Researcher: The target is a bacterial ABM domain-containing protein: MFTVLATLKLQPGKEEEAEAVLQELAARVEAEEPGTLAYIFHRVQNEPTRIVVFEVYRDEGAFDAHRRGVLREFLGRLGPLLDSGSTKIEVLERIAGFQRS

The starting nanobody, numbered sequentially along its chain, is: EVQLVESGGGLVQAGGSLRLSCAASGFTSSRISYTWYRQAPGKEREWVAAIYSSGATYYADSVKGRFTISRDNSKNTVYLQMNSLKPEDTAVYYCNVLELLGSGRGKTYWGQGTQVTVSS

Predicted complex (target, then binder):
């Protein structure tokens, strides 16, 4: 298991367009990346420009495949919609918990 | 079952026009977005245009001003009007549909593609 938490900040005024693109991205990842086990975009309540993404991959190789695969196809569309200097990626280690199936 | 059928491709001289269609059926949701992609031999697939369930449209810089995406919801069909075609527009064009299912979920479907060849 390789767990990632990503924080994105959207350009102000681009929230609707960005959300539509992120919905496409999520659906493409689900269809095409069997090694991506969870890929969930959240808007922070009352913060329309802050998006938090919870990601779980089978292993680090699956994360690399995501970055070179579906995500790469979307980078050109996402770049103008994001505050590029604000992207933060954190690799997490599970210490406790569950996820119902 | 969901089916997507692209049509309207063919051979055309540079400067000419083609209109692509993608007829979709079998969806359970009325919230449908359409995207056109294309892939030339030896190149990566690239995005061309999108029309979202909201009606908003977006275009890649390489086709902006020349291509127009539109939809007919009564027929579940998306169109791509391609004008002022160039040899670099030569590719297989793919329709992709996003079906929004609620609760943040969506499902995508691909058509089989239609060939567009632009001769100089």

Modeller: All structures and outcomes here come from computation, not from experiment.

Researcher: The binder's Thr35, in CDR1, hydrogen-bonds to target Glu24. Does T35H raise, lower or preserve predicted binding?

Modeller: It lowers it sharply, and no reliable pose emerges. The histidine ring may fit poorly where the small threonine meets Glu24. The starting design remains the template, the best so far and the base for further edits.

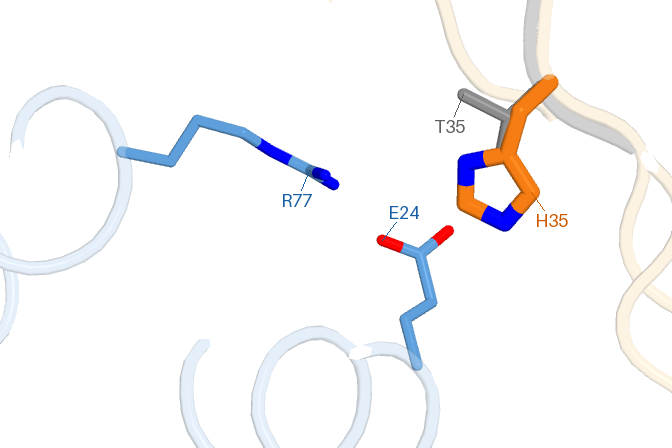
T35H beside target Glu24 and Arg77, with the old side chain gray, the new one orange and target residues blue. Each close-up shows one of several predicted models, with close polar atoms joined by dashes; only those that persist from model to model count as bonds in the text.

Researcher: Gly106 in CDR3 grazes target Ala27 and Glu30. Is the G106W variant expected to bind more or less avidly than the template?

Modeller: Far less avidly, with no convincing placement on the target. The loop may lack room for tryptophan or rely on glycine's flexibility. Gly106 stays.

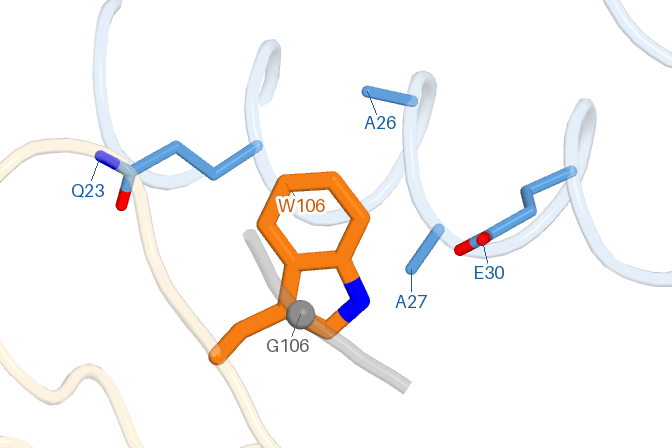
G106W with target Gln23, Ala26, Ala27 and Glu30.

Researcher: Leu100 in CDR3 rests against target Gln23. Is L100K tolerated without loss of predicted affinity?

Modeller: Yes, and predicted affinity even improves, so L100K enters the template. The lysine only brushes Gln23, and binder Thr35 loses its hydrogen bond to target Glu24, so the contacts don't explain the gain. Lysine may simply suit these polar surroundings better.

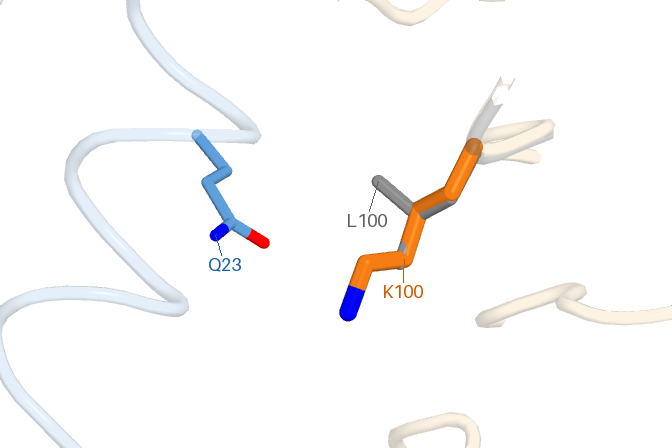
L100K with target Gln23.

Researcher: Tyr52 in CDR2 lies against target Ala20 and Glu24, hydrogen-bonding to Glu24 and Arg77. Should I worry about Y52N?

Modeller: Yes, binding is predicted to worsen greatly. Asn52 holds no lasting contact, probably being too short and polar to replace the ring. Binder Thr35 and Tyr37 gain hydrogen bonds to target Glu24, but binder Arg105 loses its salt bridge to target Glu30. The edit is dropped.

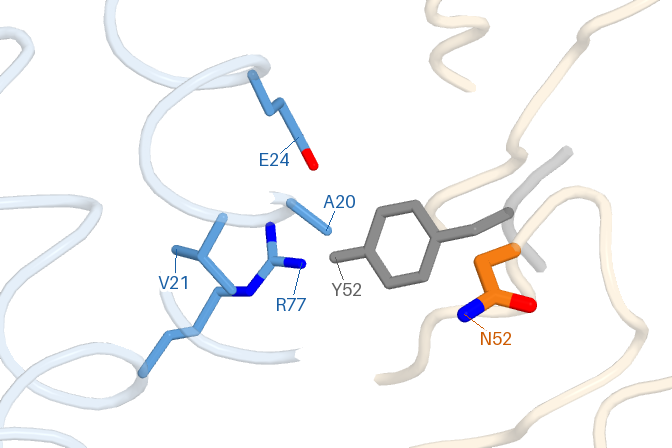
Y52N with target Ala20, Val21, Glu24 and Arg77.

Researcher: The template's Thr35 now only skims target Glu24. Does T35Y retain, exceed or fall short of the template's modelled binding?

Modeller: It falls short. Tyr35 hydrogen-bonds to Glu24, but binder Tyr52 loses its own bond there, and binder Leu98 comes away from target Gln23. A ring here seems to disturb its neighbours, so threonine stays.

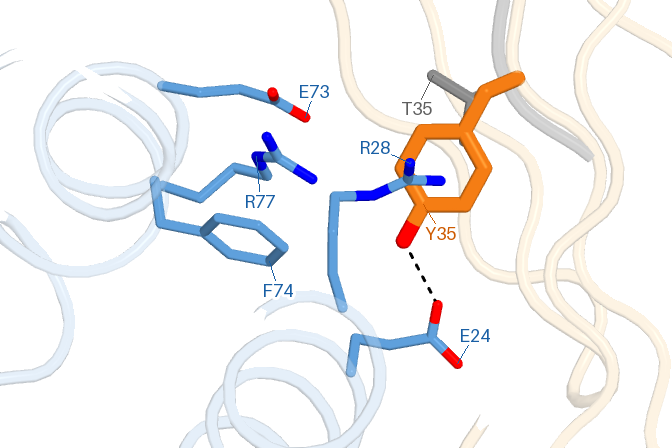
T35Y with target Glu24, Arg28, Glu73, Phe74 and Arg77.

Researcher: Back to binder Tyr52, with its contacts to target Ala20, Glu24 and Arg77. Does Y52R raise, lower or preserve computed binding?

Modeller: It lowers it greatly and is set aside. Arg52 keeps the Ala20 contact and forms a salt bridge with Glu24, to which binder Thr35 and Tyr37 also gain hydrogen bonds. However, its positive charge sits near target Arg77, and repulsion may outweigh those gains.

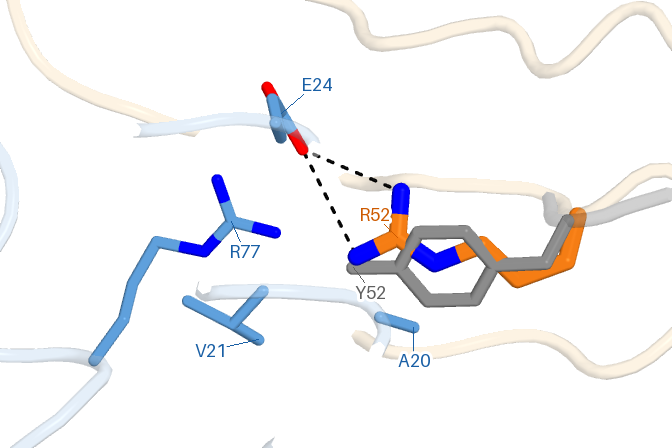
Y52R with target Ala20, Val21, Glu24 and Arg77.

Researcher: Leu98 in CDR3 presses against target Gln23 and Glu24. Is L98G predicted to bind more or less avidly?

Modeller: Much less avidly, and the pose becomes uncertain. Glycine removes the side chain and loosens the backbone, which probably costs the loop an anchor on the target helix. The template stands.

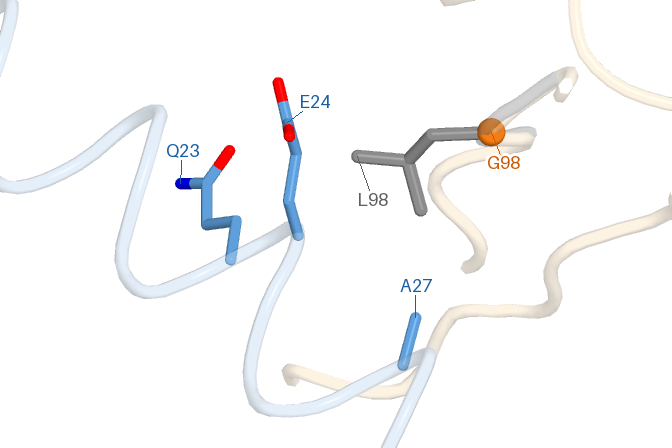
L98G with target Gln23, Glu24 and Ala27.

Researcher: Thr108 in CDR3 sits against target Ala27 and Arg28. Is T108P tolerated?

Modeller: Yes, with predicted affinity about unchanged. Proline also reaches target Ala31, and binder Thr35 regains its bond to target Glu24. Meanwhile binder Leu98 leaves target Gln23, and binder Trp110 loses its hydrogen bond to target Glu32. These changes appear to cancel, and the edit isn't kept.

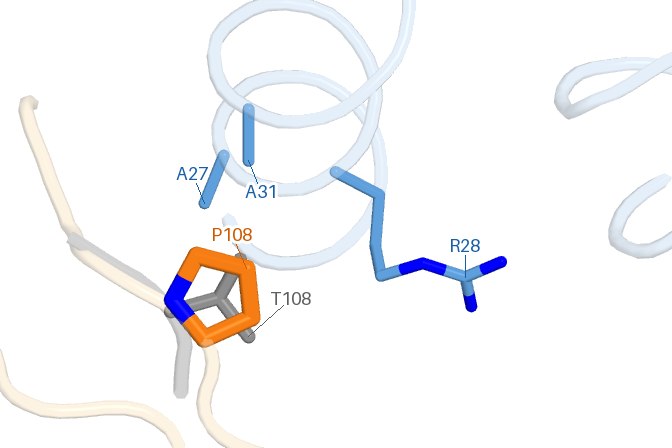
T108P with target Ala27, Arg28 and Ala31.

Researcher: L98F replaces the binder leucine lying on target Gln23 and Glu24. Should I worry about that?

Modeller: No, it is predicted to enhance binding and joins the template. Phe98 keeps both contacts and adds target Ala27, so the broader ring probably covers the helix better. Binder Thr35 bonds to Glu24 again, while framework Tyr37 meets target Glu73 and hydrogen-bonds to target Arg77.

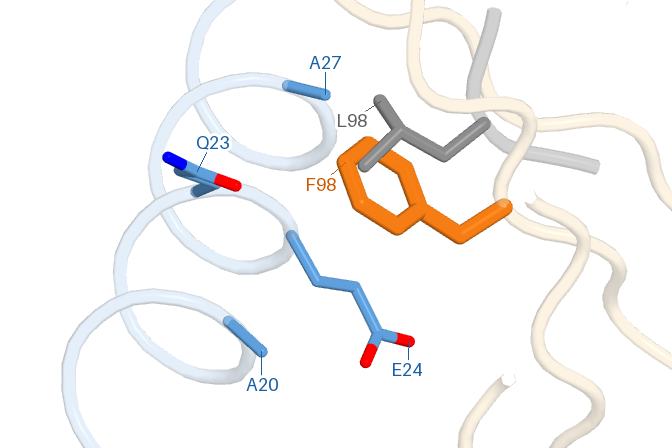
L98F with target Ala20, Gln23, Glu24 and Ala27.

Researcher: Ala56 in CDR2 hardly reaches target Glu17. Does A56F retain, exceed or fall short of the template's predicted binding?

Modeller: It roughly retains it. Phe56 lies against Glu17, but a ring on a charged side chain may offer little by itself. The template is unchanged.

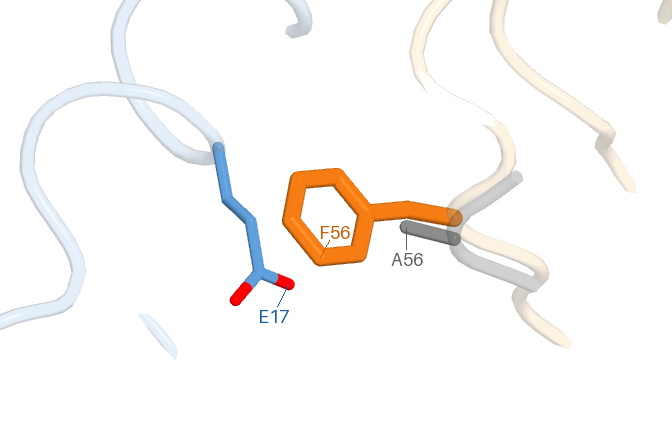
A56F with target Glu17.

Researcher: This variant combines Y52L, A56F, Y58Q and T108V. Binder Tyr52 contacts target Ala20, Val21, Glu24 and Arg77, and binder Ala56 grazes target Glu17. CDR2's Tyr58 hydrogen-bonds to Glu17 and leans on target Arg77 and Leu81, while binder Thr108 meets target Ala27 and Arg28. Is predicted binding raised, lowered or preserved?

Modeller: Raised, and all four edits enter the template. Leu52 nestles against target Glu17 and Val21, and Phe56 against Glu17 and Leu81. Gln58 lies along target Arg77, hydrogen-bonding to its side chain and backbone, though binder Tyr37 loses its bond there. Val108 keeps threonine's contacts. Better nonpolar packing may contribute, but no single edit can take the credit.

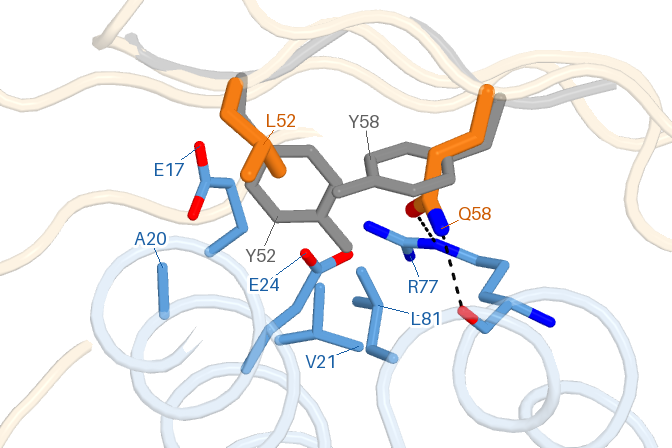
Y52L and Y58Q with target Glu17, Val21, Glu24, Arg77 and Leu81.

Researcher: Now S33H, L52N, F56H and G106L. Binder Leu52 and Phe56 together cover target Glu17, Val21 and Leu81. CDR1's Ser33 skims target Glu24, and binder Gly106 skims target Ala27. Is the variant expected to bind more or less avidly?

Modeller: Less avidly, so it is dropped. His33 hydrogen-bonds to Glu24 and Leu106 lies across target Gln23, Glu24 and Ala27, but Asn52 and His56 make no stable contact. Binder Thr35 also loses its bonds to target Glu24 and Arg77. Uncovering the nonpolar patch plausibly outweighs the gains.

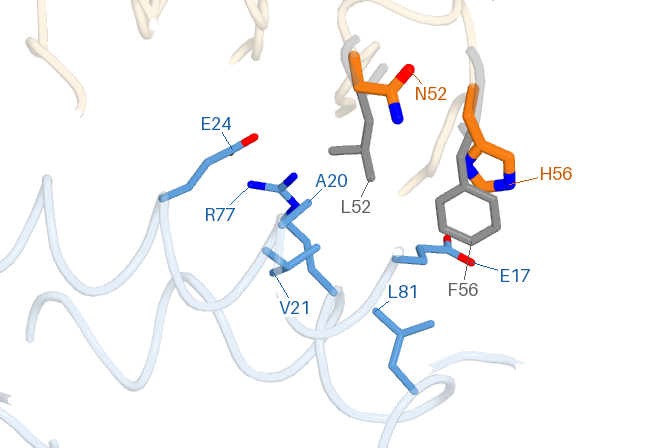
L52N and F56H with target Glu17, Val21 and Leu81.

Researcher: Take T35I, A50Y, F56L and F98E. Binder Thr35 bonds to target Glu24 and Arg77, and CDR2's Ala50 brushes that arginine. Binder Phe56 meets target Glu17 and Leu81, and binder Phe98 covers target Gln23, Glu24 and Ala27. Is the set tolerated?

Modeller: No, much of the predicted affinity is lost, and no dependable pose remains. Isoleucine cannot make threonine's hydrogen bonds, and Glu98 may repel target Glu24, though the causes can't be separated. None is kept.

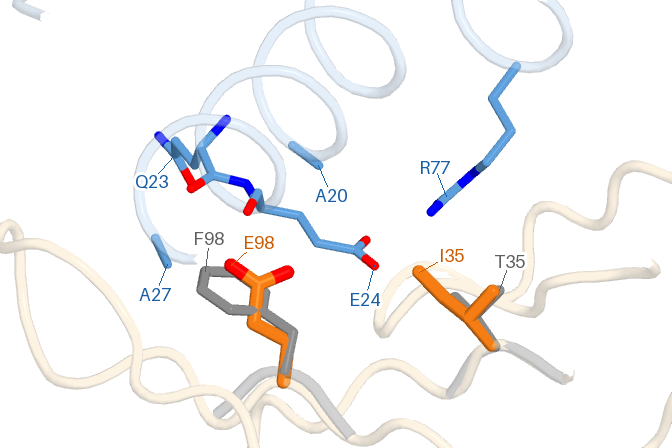
F98E and T35I with target Gln23, Glu24, Ala27 and Arg77.

Researcher: F98K alone replaces the binder ring on target Gln23, Glu24 and Ala27. Is that cause for worry?

Modeller: Yes, binding is predicted to worsen severely, and the binder can't be placed with confidence. Lysine could in principle pair with Glu24, but this spot seems to need a broad nonpolar surface. Phe98 stays.

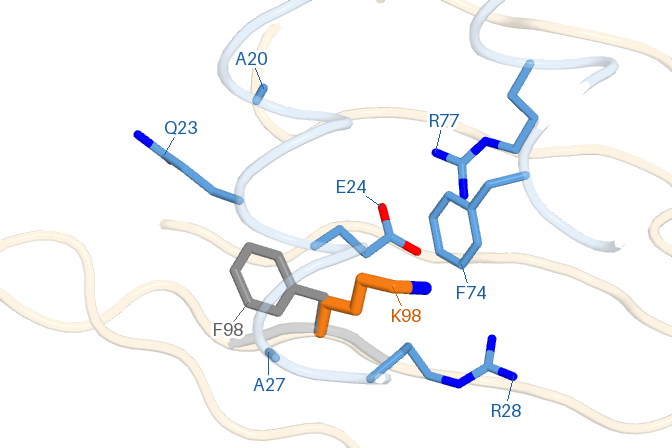
F98K with target Gln23, Glu24, Ala27, Arg28 and Arg77.

Researcher: Consider A50V, L52V, F98H and G106L. Binder Ala50 and Gly106 lightly touch target Arg77 and Ala27 respectively. Binder Leu52 sits on target Glu17 and Val21, and binder Phe98 on target Gln23, Glu24 and Ala27. Does this retain, exceed or fall short of the template's computed binding?

Modeller: It falls far short and is discarded. The binder shifts, bringing Val50 onto target Ala20 and Val52 onto target Glu16, while His98 and Leu106 merely graze target Gln23 and Arg43. Binder Thr35 loses its hydrogen bonds, and binder Phe56 leaves target Leu81. Weaker packing at 52 and 98 may allow the slide.

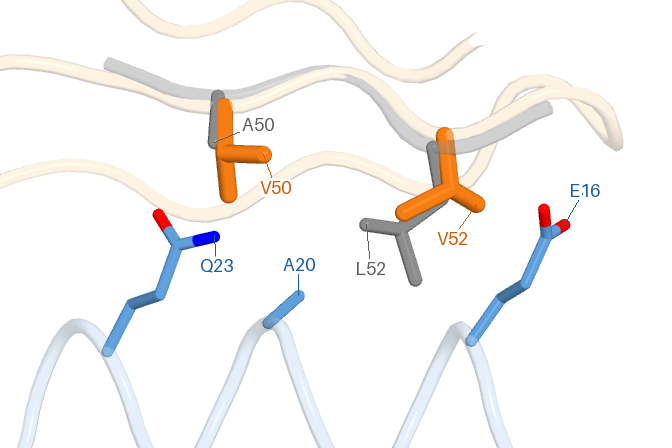
L52V and A50V with target Glu16, Ala20 and Gln23.

Researcher: What of S33D, T35D, L52D and V108I? Binder Ser33 grazes target Glu24, and binder Thr35 bonds to target Glu24 and Arg77. Binder Leu52 meets target Glu17 and Val21, and binder Val108 meets target Ala27 and Arg28. Does predicted binding rise, fall or hold?

Modeller: It falls steeply, so the template stands. In a different pose, Asp33, Asp35 and Asp52 pair with target Arg67, Arg72 and Arg68 respectively, and Ile108 makes backbone hydrogen bonds with target Gly85 and Thr87. The target's Glu17 and Glu24 probably repel the aspartates from the original site.

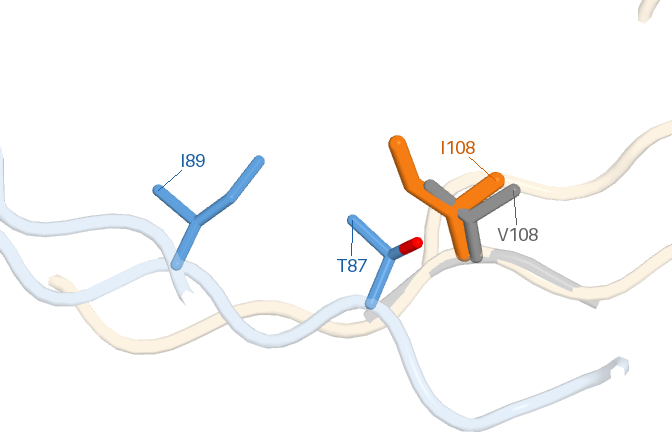
V108I with target Thr87 and Ile89.

Researcher: Now L52V, N96Y, F98L and K100S. Binder Leu52 rests on target Glu17 and Val21. In CDR3, Asn96 skims target Glu24 and Arg28, Phe98 covers target Gln23, Glu24 and Ala27, and Lys100 hydrogen-bonds to that glutamine. Is modelled binding more or less avid?

Modeller: Far less avid, and nothing carries forward. Tyr96 hydrogen-bonds to target Arg28 and Glu32, but Val52 makes only glancing contact, and Leu98 and Ser100 both lose Gln23. Binder Thr35 also loses target Arg77. The smaller side chains probably give up more than the tyrosine adds.

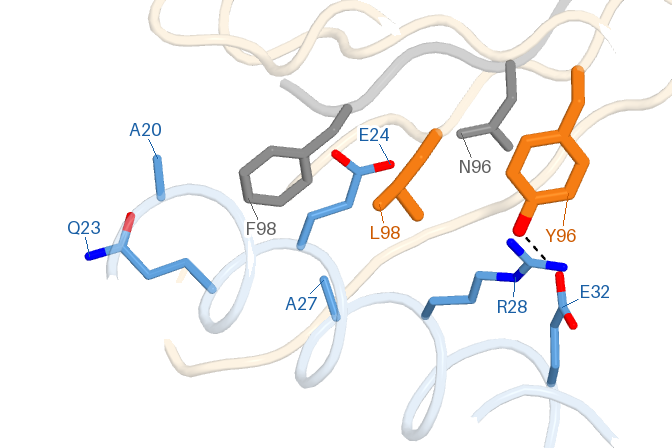
F98L and N96Y with target Gln23, Glu24, Ala27, Arg28 and Glu32.

Researcher: L52W replaces the binder leucine against target Glu17 and Val21. Is it tolerated?

Modeller: No, predicted affinity drops, so leucine stays. Trp52 contacts target Ala20, Val21 and Arg77 but no longer Glu17. The larger ring may fit less well, though the contacts alone don't settle why.

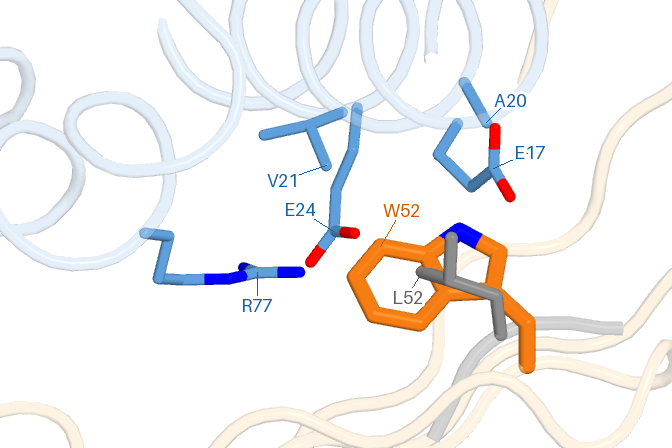
L52W with target Glu17, Ala20, Val21, Glu24 and Arg77.

Researcher: Which design is best overall?

Modeller: The template carrying Y52L, A56F, Y58Q, L98F, L100K and T108V, predicted to bind far better than the start: EVQLVESGGGLVQAGGSLRLSCAASGFTSSRISYTWYRQAPGKEREWVAAILSSGFTQYADSVKGRFTISRDNSKNTVYLQMNSLKPEDTAVYYCNVFEKLGSGRGKVYWGQGTQVTVSS

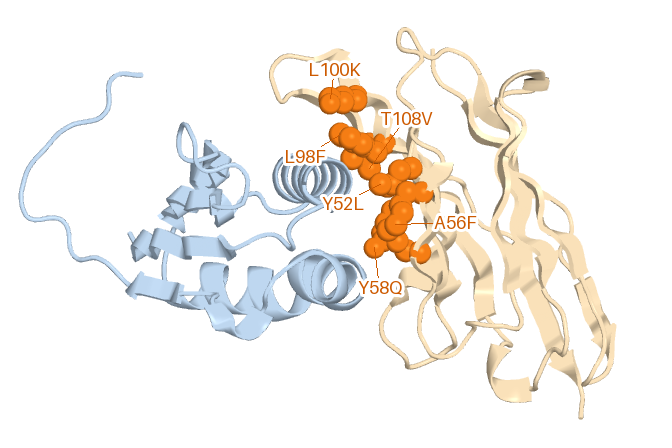
The whole final complex, with the target pale blue, the binder pale orange and side chains that differ from the start as orange spheres.

Researcher: What does this target want from a binder?

Modeller: The predictions favor nonpolar side chains laid along its helices, with neutral hydrogen-bonding partners for its Glu24 and Arg77. The clearest cases are phenylalanine at binder position 98, over target Gln23, Glu24 and Ala27, and a small threonine at 35, bridging target Glu24 and Arg77. Lysine is preferred to leucine at 100.

The binder's Leu52, Phe56, Gln58 and Val108 are favored as a set, covering target Glu17, Val21, Leu81, Arg77, Ala27 and Arg28. The framework contributes too, although no edit tests it: Tyr37 and Trp110 engage target Arg28, Glu44 pairs with target Arg72, Arg45 pairs with target Glu32 and Glu73, and Trp47 lies on target Gly76 and Arg77.

In the binder, the predictions argue against glycine or a charge at 98, rings at 35, tryptophan at 106, and asparagine, arginine or tryptophan at 52. They also disfavor clustering acidic side chains opposite the target's glutamates, or giving up established packing for a new hydrogen bond or salt bridge.